Engineer: The target is the autoinducer 2-degrading protein from Hyphomicrobiales: MFVQFVTINVKPGFADQFEKAFRINFEGTRKEPGNLRFDVLRSQDEPNRYTIYEVFRDEDAFQAHKQSEHYAECVRLIDPIIVLPRPKQYFDAVMIDLAGTEN

The starting nanobody is: EVQLVESGGGLVQTGGSLRLSCTASGSISSFFLIGWYRQVPGTQYELVAGIFGDGLTVYEDSVKGRFTISRDNAKNTLYLQMNSLKPEDTGMYYCAGIREGATSLSWGQGTQVTVSS

A model of the two together, with the target as the first chain:
């Protein structure tokens, strides 16, 4: 499994625009055969800070995700309204509940 | 879908100005986001300036204070006023937008902007 958390800081006033744009990536990613989980979370303490929880079958599945059209479109829409960098944290899967994503 | 046609590109000296225009075949007031993207050879497309459906504008940091985006909803036309141009502003500029509920941007054919020393 490939497991990643990504932190995205959105410029003040643009949270709604970010969520609408990111829905393109969310909807497309859920259809990828190599995606096992893709959750979009908003911090309760920092309303413009989002955490993306991603699980892919392997690193090749993650690279295929990064080359997808829904990924590219999302990047084109959100780049002007986010603050760089986008911190990333990688994890080993110890116990992951996939009950909602198994088919 | 919606067709976008750009005009106004050209060759200009450093410190000069250009005004880009983009005419849409349909209503531009229905776009979730419409704006100007540029491509420099060997790079990805970057949004230079955009207008969201609610009227909020965004600018790339390098053009803030020099470029102004505006739209005329009655004429279905988007404008980019480019002042104090620099050689690093050289590139192909595309009008592009995405309608509410759509999953991909609609793109114009591009207009070349070349800023000479």
């Amino acid at each position: 499994m490939f497991v990643q958390f990504v932190t995205i800081n959105v410029k003040p006033g643009f949270a709604d625009q970010f969520e609408k744009a990111f829905r393109i990536n969310f909807e497309g990613t859920r259809k990828e055969p190599g995606n096992l989980r893709f959750d979009v979370l908003r911090s309760q303490d920092e309303p413009n800070r989002y955490t993306i929880y991603e699980v892919f079958r392997d690193e090749d599945a993650f690279q295929a995700h990064k080359q997808s059209e829904h990924y590219a479109e999302c990047v084109r829409l959100i780049d002007p309204i986010i603050v760089l960098p986008r911190p990333k944290q990688y994890f080993d899967a110890v116990m992951i509940d996939l009950a909602g994503t198994e088919n | 879908e919606v067709q976008l046609v750009e005009s106004g590109g050209g060759l200009v000296q450093t410190g000069g100005s250009l005004r880009l225009s983009c005419t849409a075949s349909g209503s531009i007031s229905s776009f979730f986001l419409i704006g100007w993207y540029r491509q420099v050879p060997g790079t990805q497309y970057e949004l230079v300036a955009g207008i969201f459906g609610d009227g909020l504008t965004v600018y790339e940091d390098s053009v803030k204070g020099r470029f102004t985006i505006s739209r005329d909803n009655a004429k279905n036309t988007l404008y980019l006023q480019m002042n104090s141009l620099k050689p690093e502003d050289t590139g192909m500029y595309y009008c592009a937008g995405i309608r509410e509920g759509a999953t991909s941007l609609s793109w114009g054919q591009g207009t070349q902007v070349t800023v000479s020393s």

Analyst: All structures and binding changes here come from a model's predictions for each variant, not from measurements.

Engineer: Numbering sequentially along each chain, the first round changes the binder's V to A at position 58 and S to D at 104. What happens?

Analyst: Predicted affinity falls sharply, and the model cannot place the binder reliably. V58 in CDR2 rests against the target's F14 and P80, and S104 in CDR3 against its E73. Alanine may leave a gap and aspartate may repel the glutamate, but the effects can't be separated. The start remains the working design.

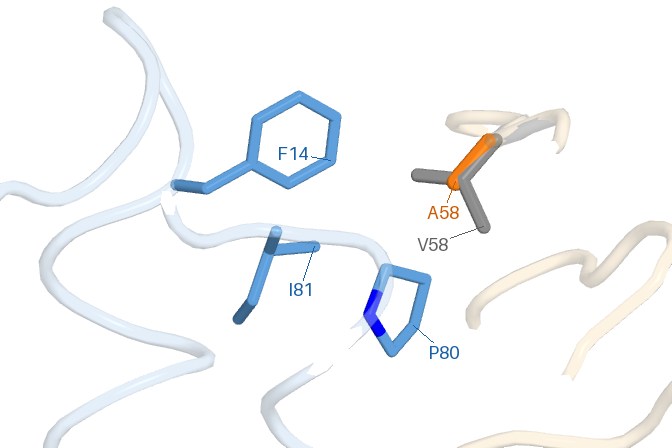
V58A overlaid on the earlier pose near F14, P80 and I81, with the old side chain gray, the new one orange and target residues blue. In every panel, a dashed line is a polar contact in that particular model; only those that persist from model to model count as bonds in the text.

Engineer: What about L to F at position 105?

Analyst: It comes out far behind in the prediction. L105 in CDR3 lies against R76 and L77 on a target helix, and with phenylalanine no dependable complex emerges. The ring may be hard to accommodate in these surroundings, so leucine stays.

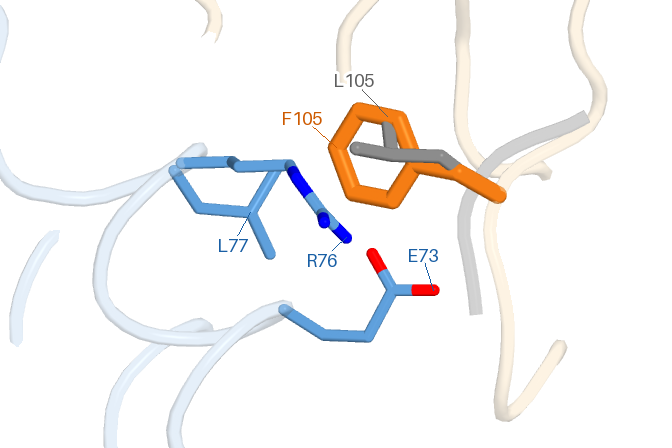
L105F overlaid on the earlier pose, beside the target's E73, R76 and L77.

Engineer: And S to R at position 104?

Analyst: Computed binding goes up. Where serine lay against the target's E73, arginine reaches E69 and forms a salt bridge. A long, positive side chain plausibly suits this acidic stretch of helix. R104 joins the working design.

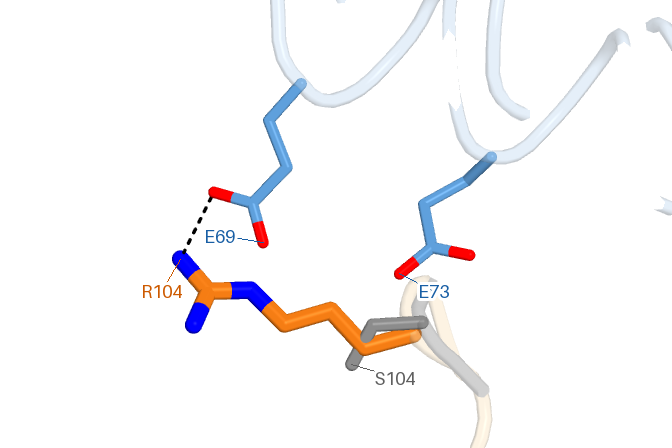
S104R with the target's E69 and E73.

Engineer: With R104 in place, how does L to F at position 105 fare?

Analyst: The variant is much less likely to bind, by the model. Leucine's packing against the target's R76 and L77 again gives way to an uncertain pose. The neighboring arginine doesn't rescue the ring, and we keep leucine.

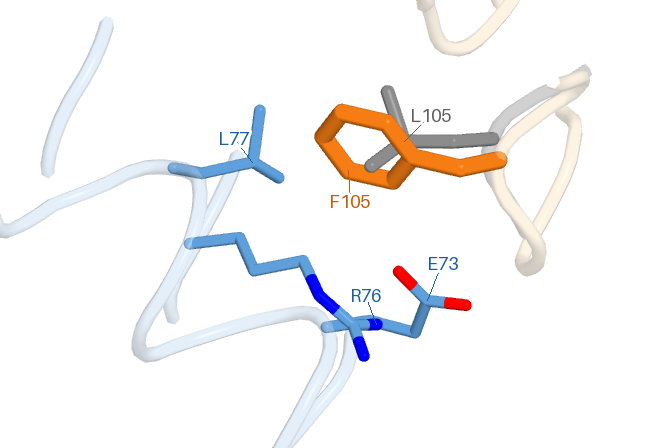
L105F near the target's E73, R76 and L77.

Engineer: Over in CDR2, what does L to K at position 56 do?

Analyst: Predicted affinity rises. Leucine only packed against the target's F14, while lysine keeps that contact and adds a hydrogen bond to the backbone of G13. Its carbon chain can apparently do leucine's job while its amine finds a polar partner in the loop. K56 is carried forward with R104.

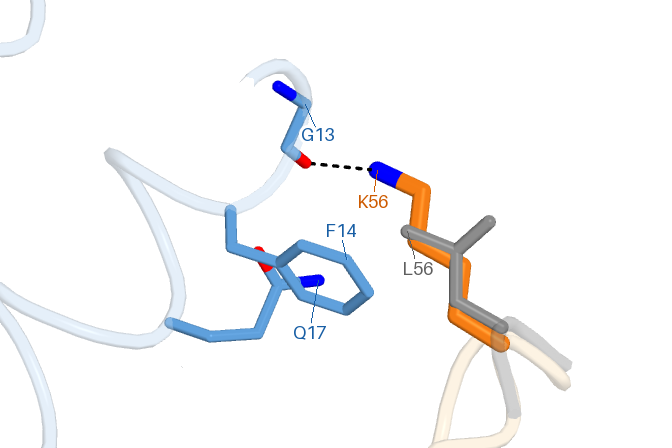
L56K beside the target's G13, F14 and Q17.

Engineer: Next come F to D at position 52 and L to V at 105.

Analyst: Computed binding drops steeply, with no trustworthy pose. F52 in CDR2 covers the target's F14, Q17 and I81, a largely oily patch that would seem a poor home for aspartate. L105 packs against R76 and L77, with a backbone hydrogen bond to E73, and valine has less reach. Either could be responsible, and neither is kept.

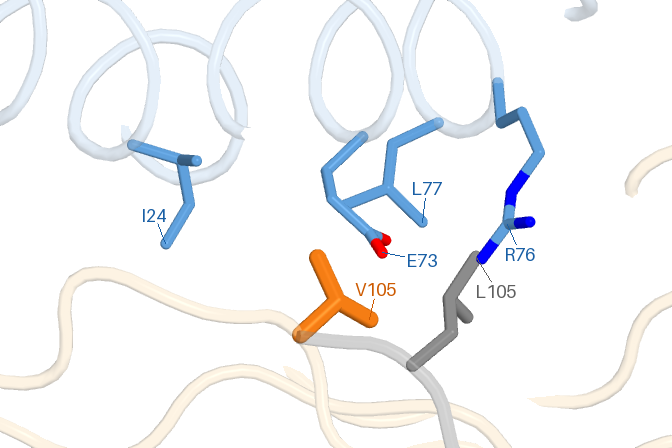
L105V with the target's I24, E73, R76 and L77.

Engineer: How about F to D at position 32 with I to M at 98?

Analyst: That pair lands far behind in the prediction and is dropped. F32 in CDR1 lies along the target helix at Q17, K20 and A21, while I98 in CDR3 meets L77. The new complex is too uncertain to read. Losing the ring's broad surface is a plausible cause, but the more flexible methionine could also contribute.

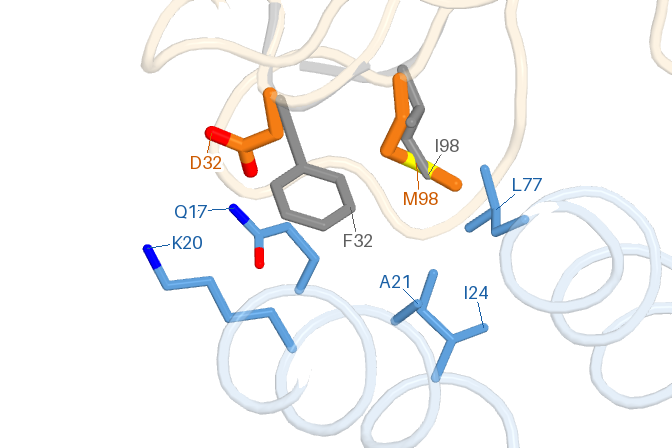
F32D and I98M overlaid on the earlier pose, with the target's Q17, K20, A21, I24 and L77.

Engineer: What follows from L to I at position 33?

Analyst: Predicted affinity falls a long way, so leucine stays. Both side chains only graze the target's L77, and the contacts don't explain the loss. Branching closer to the backbone might disturb CDR1, but that is a guess.

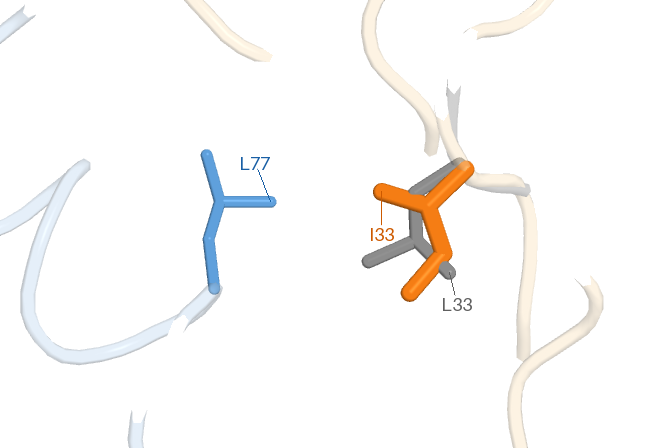
L33I beside the target's L77.

Engineer: And T to K at position 57?

Analyst: Computed binding is essentially unchanged. Threonine and lysine alike make only glancing contact with the target's F14, so this CDR2 side chain probably contributes little. The working design keeps threonine.

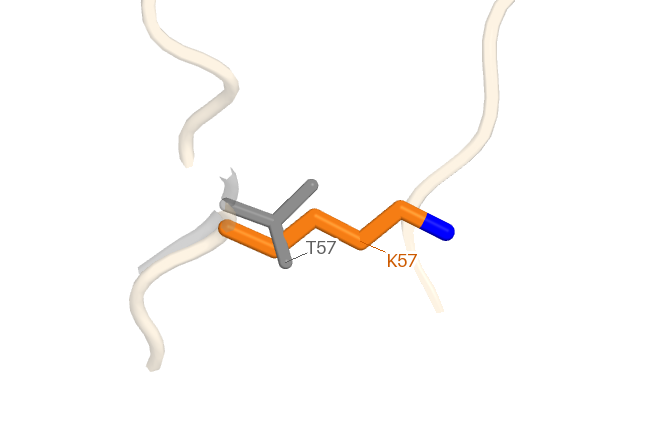
T57K, with no target residue close enough to be drawn.

Engineer: Suppose the only replacement is F to I at position 52.

Analyst: By the model, the binder becomes far less likely to bind. Phenylalanine spans the target's F14, Q17 and I81, whereas isoleucine yields no convincing pose. Since both are hydrophobic, the ring's size or flat shape seems to matter. F52 stays.

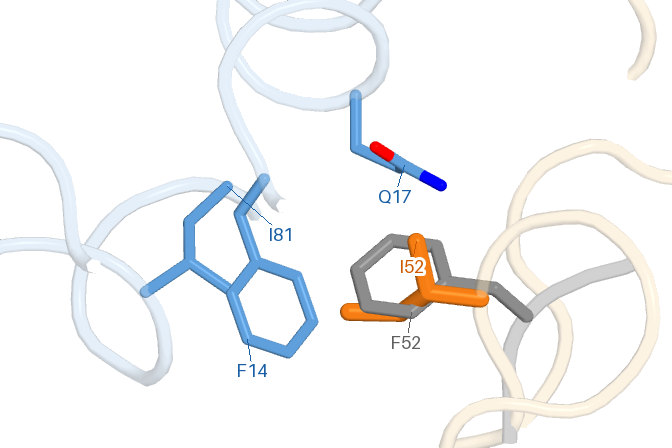
F52I with the target's F14, Q17 and I81.

Engineer: What about F to W at position 32 and L to E at 33?

Analyst: Together they send computed binding far down, and the docking becomes unreliable. Tryptophan may be too bulky where F32 meets the target's Q17, K20 and A21. Glutamate may be unwelcome where L33 brushes the nonpolar L77. This round can't tell those apart, and both are discarded.

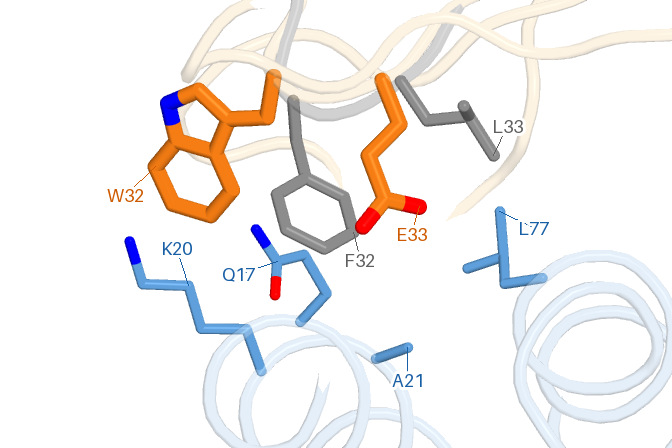
F32W and L33E overlaid on the earlier pose, near the target's Q17, K20, A21 and L77.

Engineer: Then K to R at position 56, with I to V at 98?

Analyst: The variant trails badly in the prediction and isn't kept. K56 engages the target's F14 and the G13 backbone, and I98 touches L77, but the replacements leave no credible pose to compare. Arginine has a broader tip and valine is a carbon shorter. Even such conservative changes may upset a close fit, though the blame is unresolved.

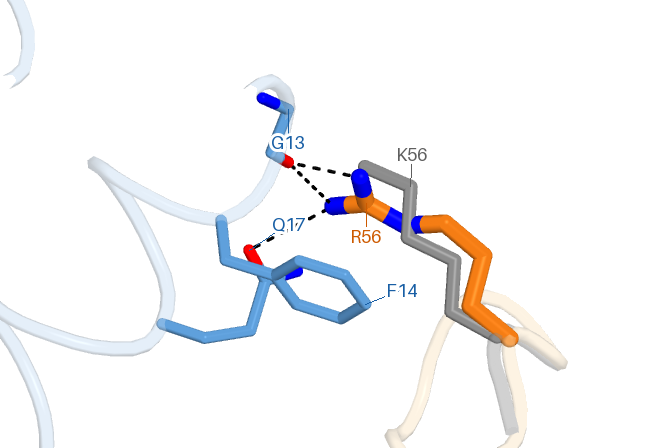
K56R beside the target's G13, F14 and Q17.

Engineer: How do D to K at position 54 and A to G at 102 fare?

Analyst: Predicted affinity falls heavily, and the binder has no well-defined placement. D54 in CDR2 hydrogen-bonds to the target's Q17, and lysine changes both its length and its charge. A102 just skims I24, but glycine could loosen CDR3. Either might matter, so both original residues stay.

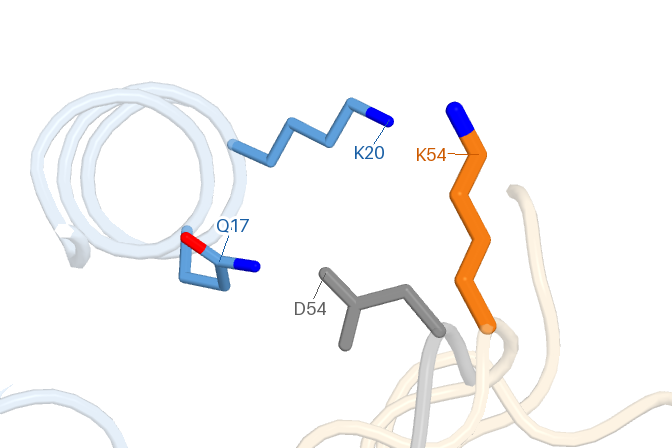
D54K near the target's Q17 and K20.

Engineer: What does R to K at position 104 do?

Analyst: It comes out about level in the prediction. Arginine's salt bridge with the target's E69 becomes a simple packing contact. That suggests a long, positive side chain near the glutamates matters more than one exact bond. Arginine remains.

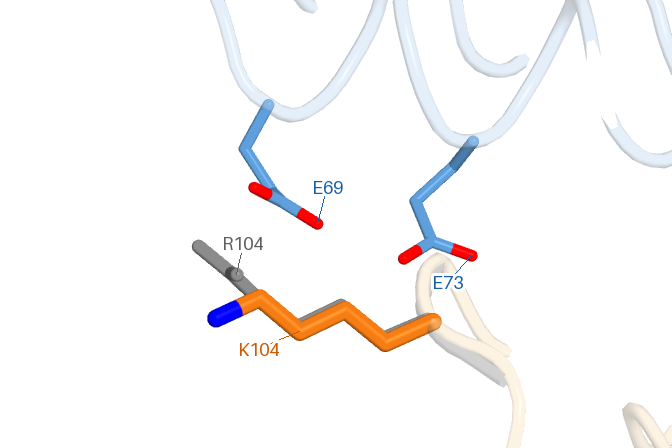
R104K with the target's E69 and E73.

Engineer: And V to M at position 58?

Analyst: Computed binding goes down. Methionine keeps valine's contacts with the target's F14 and P80 and also reaches I81, so touching more residues isn't automatically a gain. Compact valine may fit between these loops with less crowding or less loss of flexibility, and it stays.

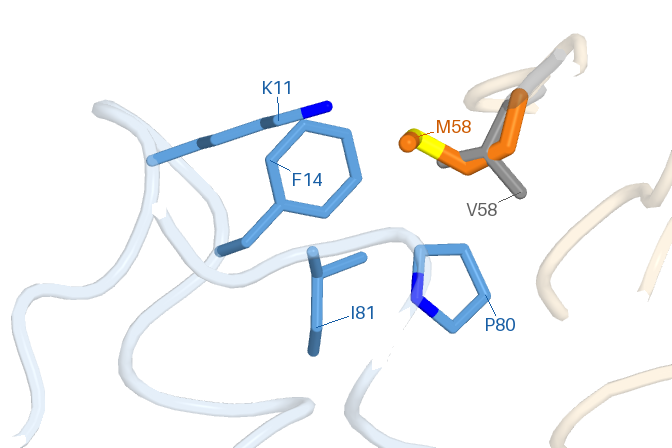
V58M among the target's K11, F14, P80 and I81.

Engineer: What happens with E to A at position 100 and R to I at 104?

Analyst: The model makes this variant much less likely to bind, and cannot settle on a pose. In CDR3, E100 forms a salt bridge with the target's K20, and R104 with its E69. Neither alanine nor isoleucine can pair with a charge, which probably explains the loss, though each one's share is unknown. Both charges stay.

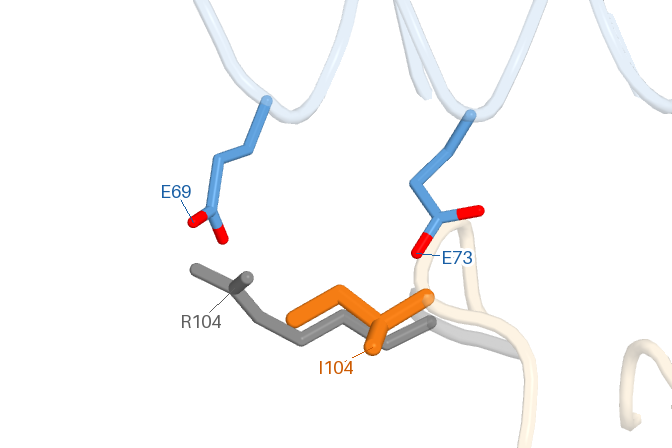
R104I overlaid on the earlier pose, by the target's E69 and E73.

Engineer: Now take L to F at position 33 together with L to F at 105.

Analyst: The pair comes out ahead in the prediction and enters the working design. F33 packs against the target's L77, which leucine only grazed. F105 retains the contacts with R76 and L77 and the backbone hydrogen bond to E73, and now packs against E73 too. The binder's F32 also reaches L77, while its framework Y37 loses a hydrogen bond to the R76 backbone.

The rings may work together around L77, since F105 fared poorly in both earlier rounds. But those designs also lacked K56, and F33 is never tried alone, so neither ring can take the credit.

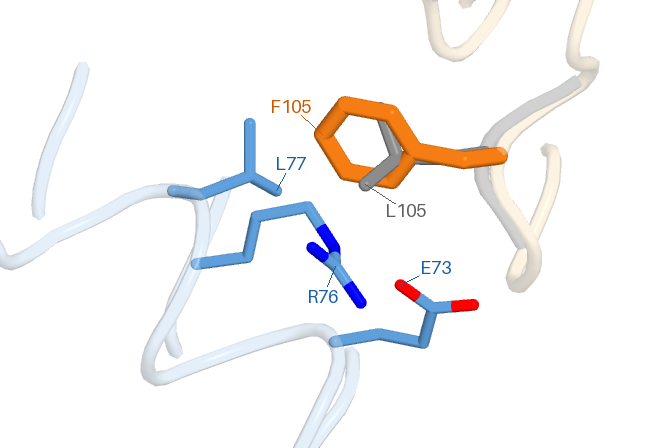
L105F against the target's E73, R76 and L77.

Engineer: On that design, what about R to K at position 104?

Analyst: Predicted affinity holds roughly steady. Here lysine matches arginine in both packing against the target's E69 and forming a salt bridge with it. Either positive residue appears to serve, and R104 is retained.

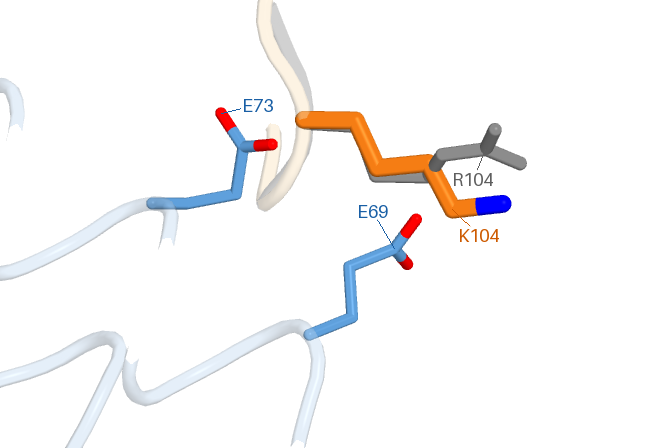
R104K beside the target's E69 and E73.

Engineer: And F to T at position 32 with T to Y at 103?

Analyst: Computed binding goes down sharply, leaving no reliable complex. F32 now spans the target's Q17, K20, A21 and L77, a surface threonine is probably too small to cover. T103 in CDR3 only brushes I24 and E73, where tyrosine could add crowding. The causes remain entangled, and neither replacement is kept.

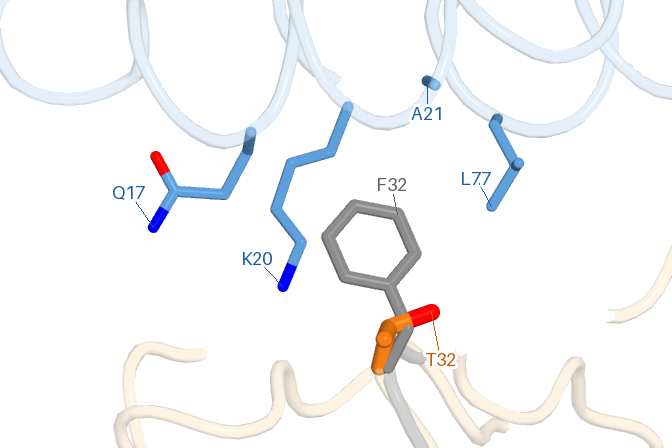
F32T overlaid on the earlier pose, with the target's Q17, K20, A21 and L77.

Engineer: Where does that leave the binder?

Analyst: The best design carries L to F at position 33, L to K at 56, S to R at 104 and L to F at 105. It is far ahead of the start in the prediction, with a confidently modelled interface. Its sequence is: EVQLVESGGGLVQTGGSLRLSCTASGSISSFFFIGWYRQVPGTQYELVAGIFGDGKTVYEDSVKGRFTISRDNAKNTLYLQMNSLKPEDTGMYYCAGIREGATRFSWGQGTQVTVSS

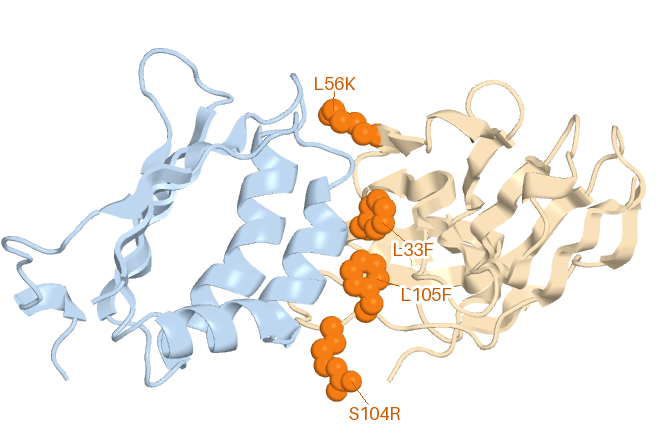
The whole final complex, with the target pale blue, the binder pale orange and side chains that differ from the start as orange spheres.

Engineer: So what does this target want from a binder?

Analyst: The predictions favor well-fitted hydrophobic packing in two areas. Around the target's F14, P80 and I81, they favor an aromatic F52 and a compact V58, with the framework's L47 against P80. Around its L77, they favor F32, I98 and the F33 and F105 pair, with the framework's Y37 and W107 against R76.

They also favor complementary polar residues: arginine or lysine at binder position 104 for the target's E69, E100 for its K20, and D54 for its Q17. Lysine is preferred to leucine at 56 beside F14, although its hydrogen bond to G13 is not seen in the final model.

The replacements to avoid are isoleucine at 33 or 52, methionine at 58, and phenylalanine at 105 without the other changes that accompany it here. Replacing F32, D54, I98 or E100 also looks risky, though that evidence comes only from paired changes.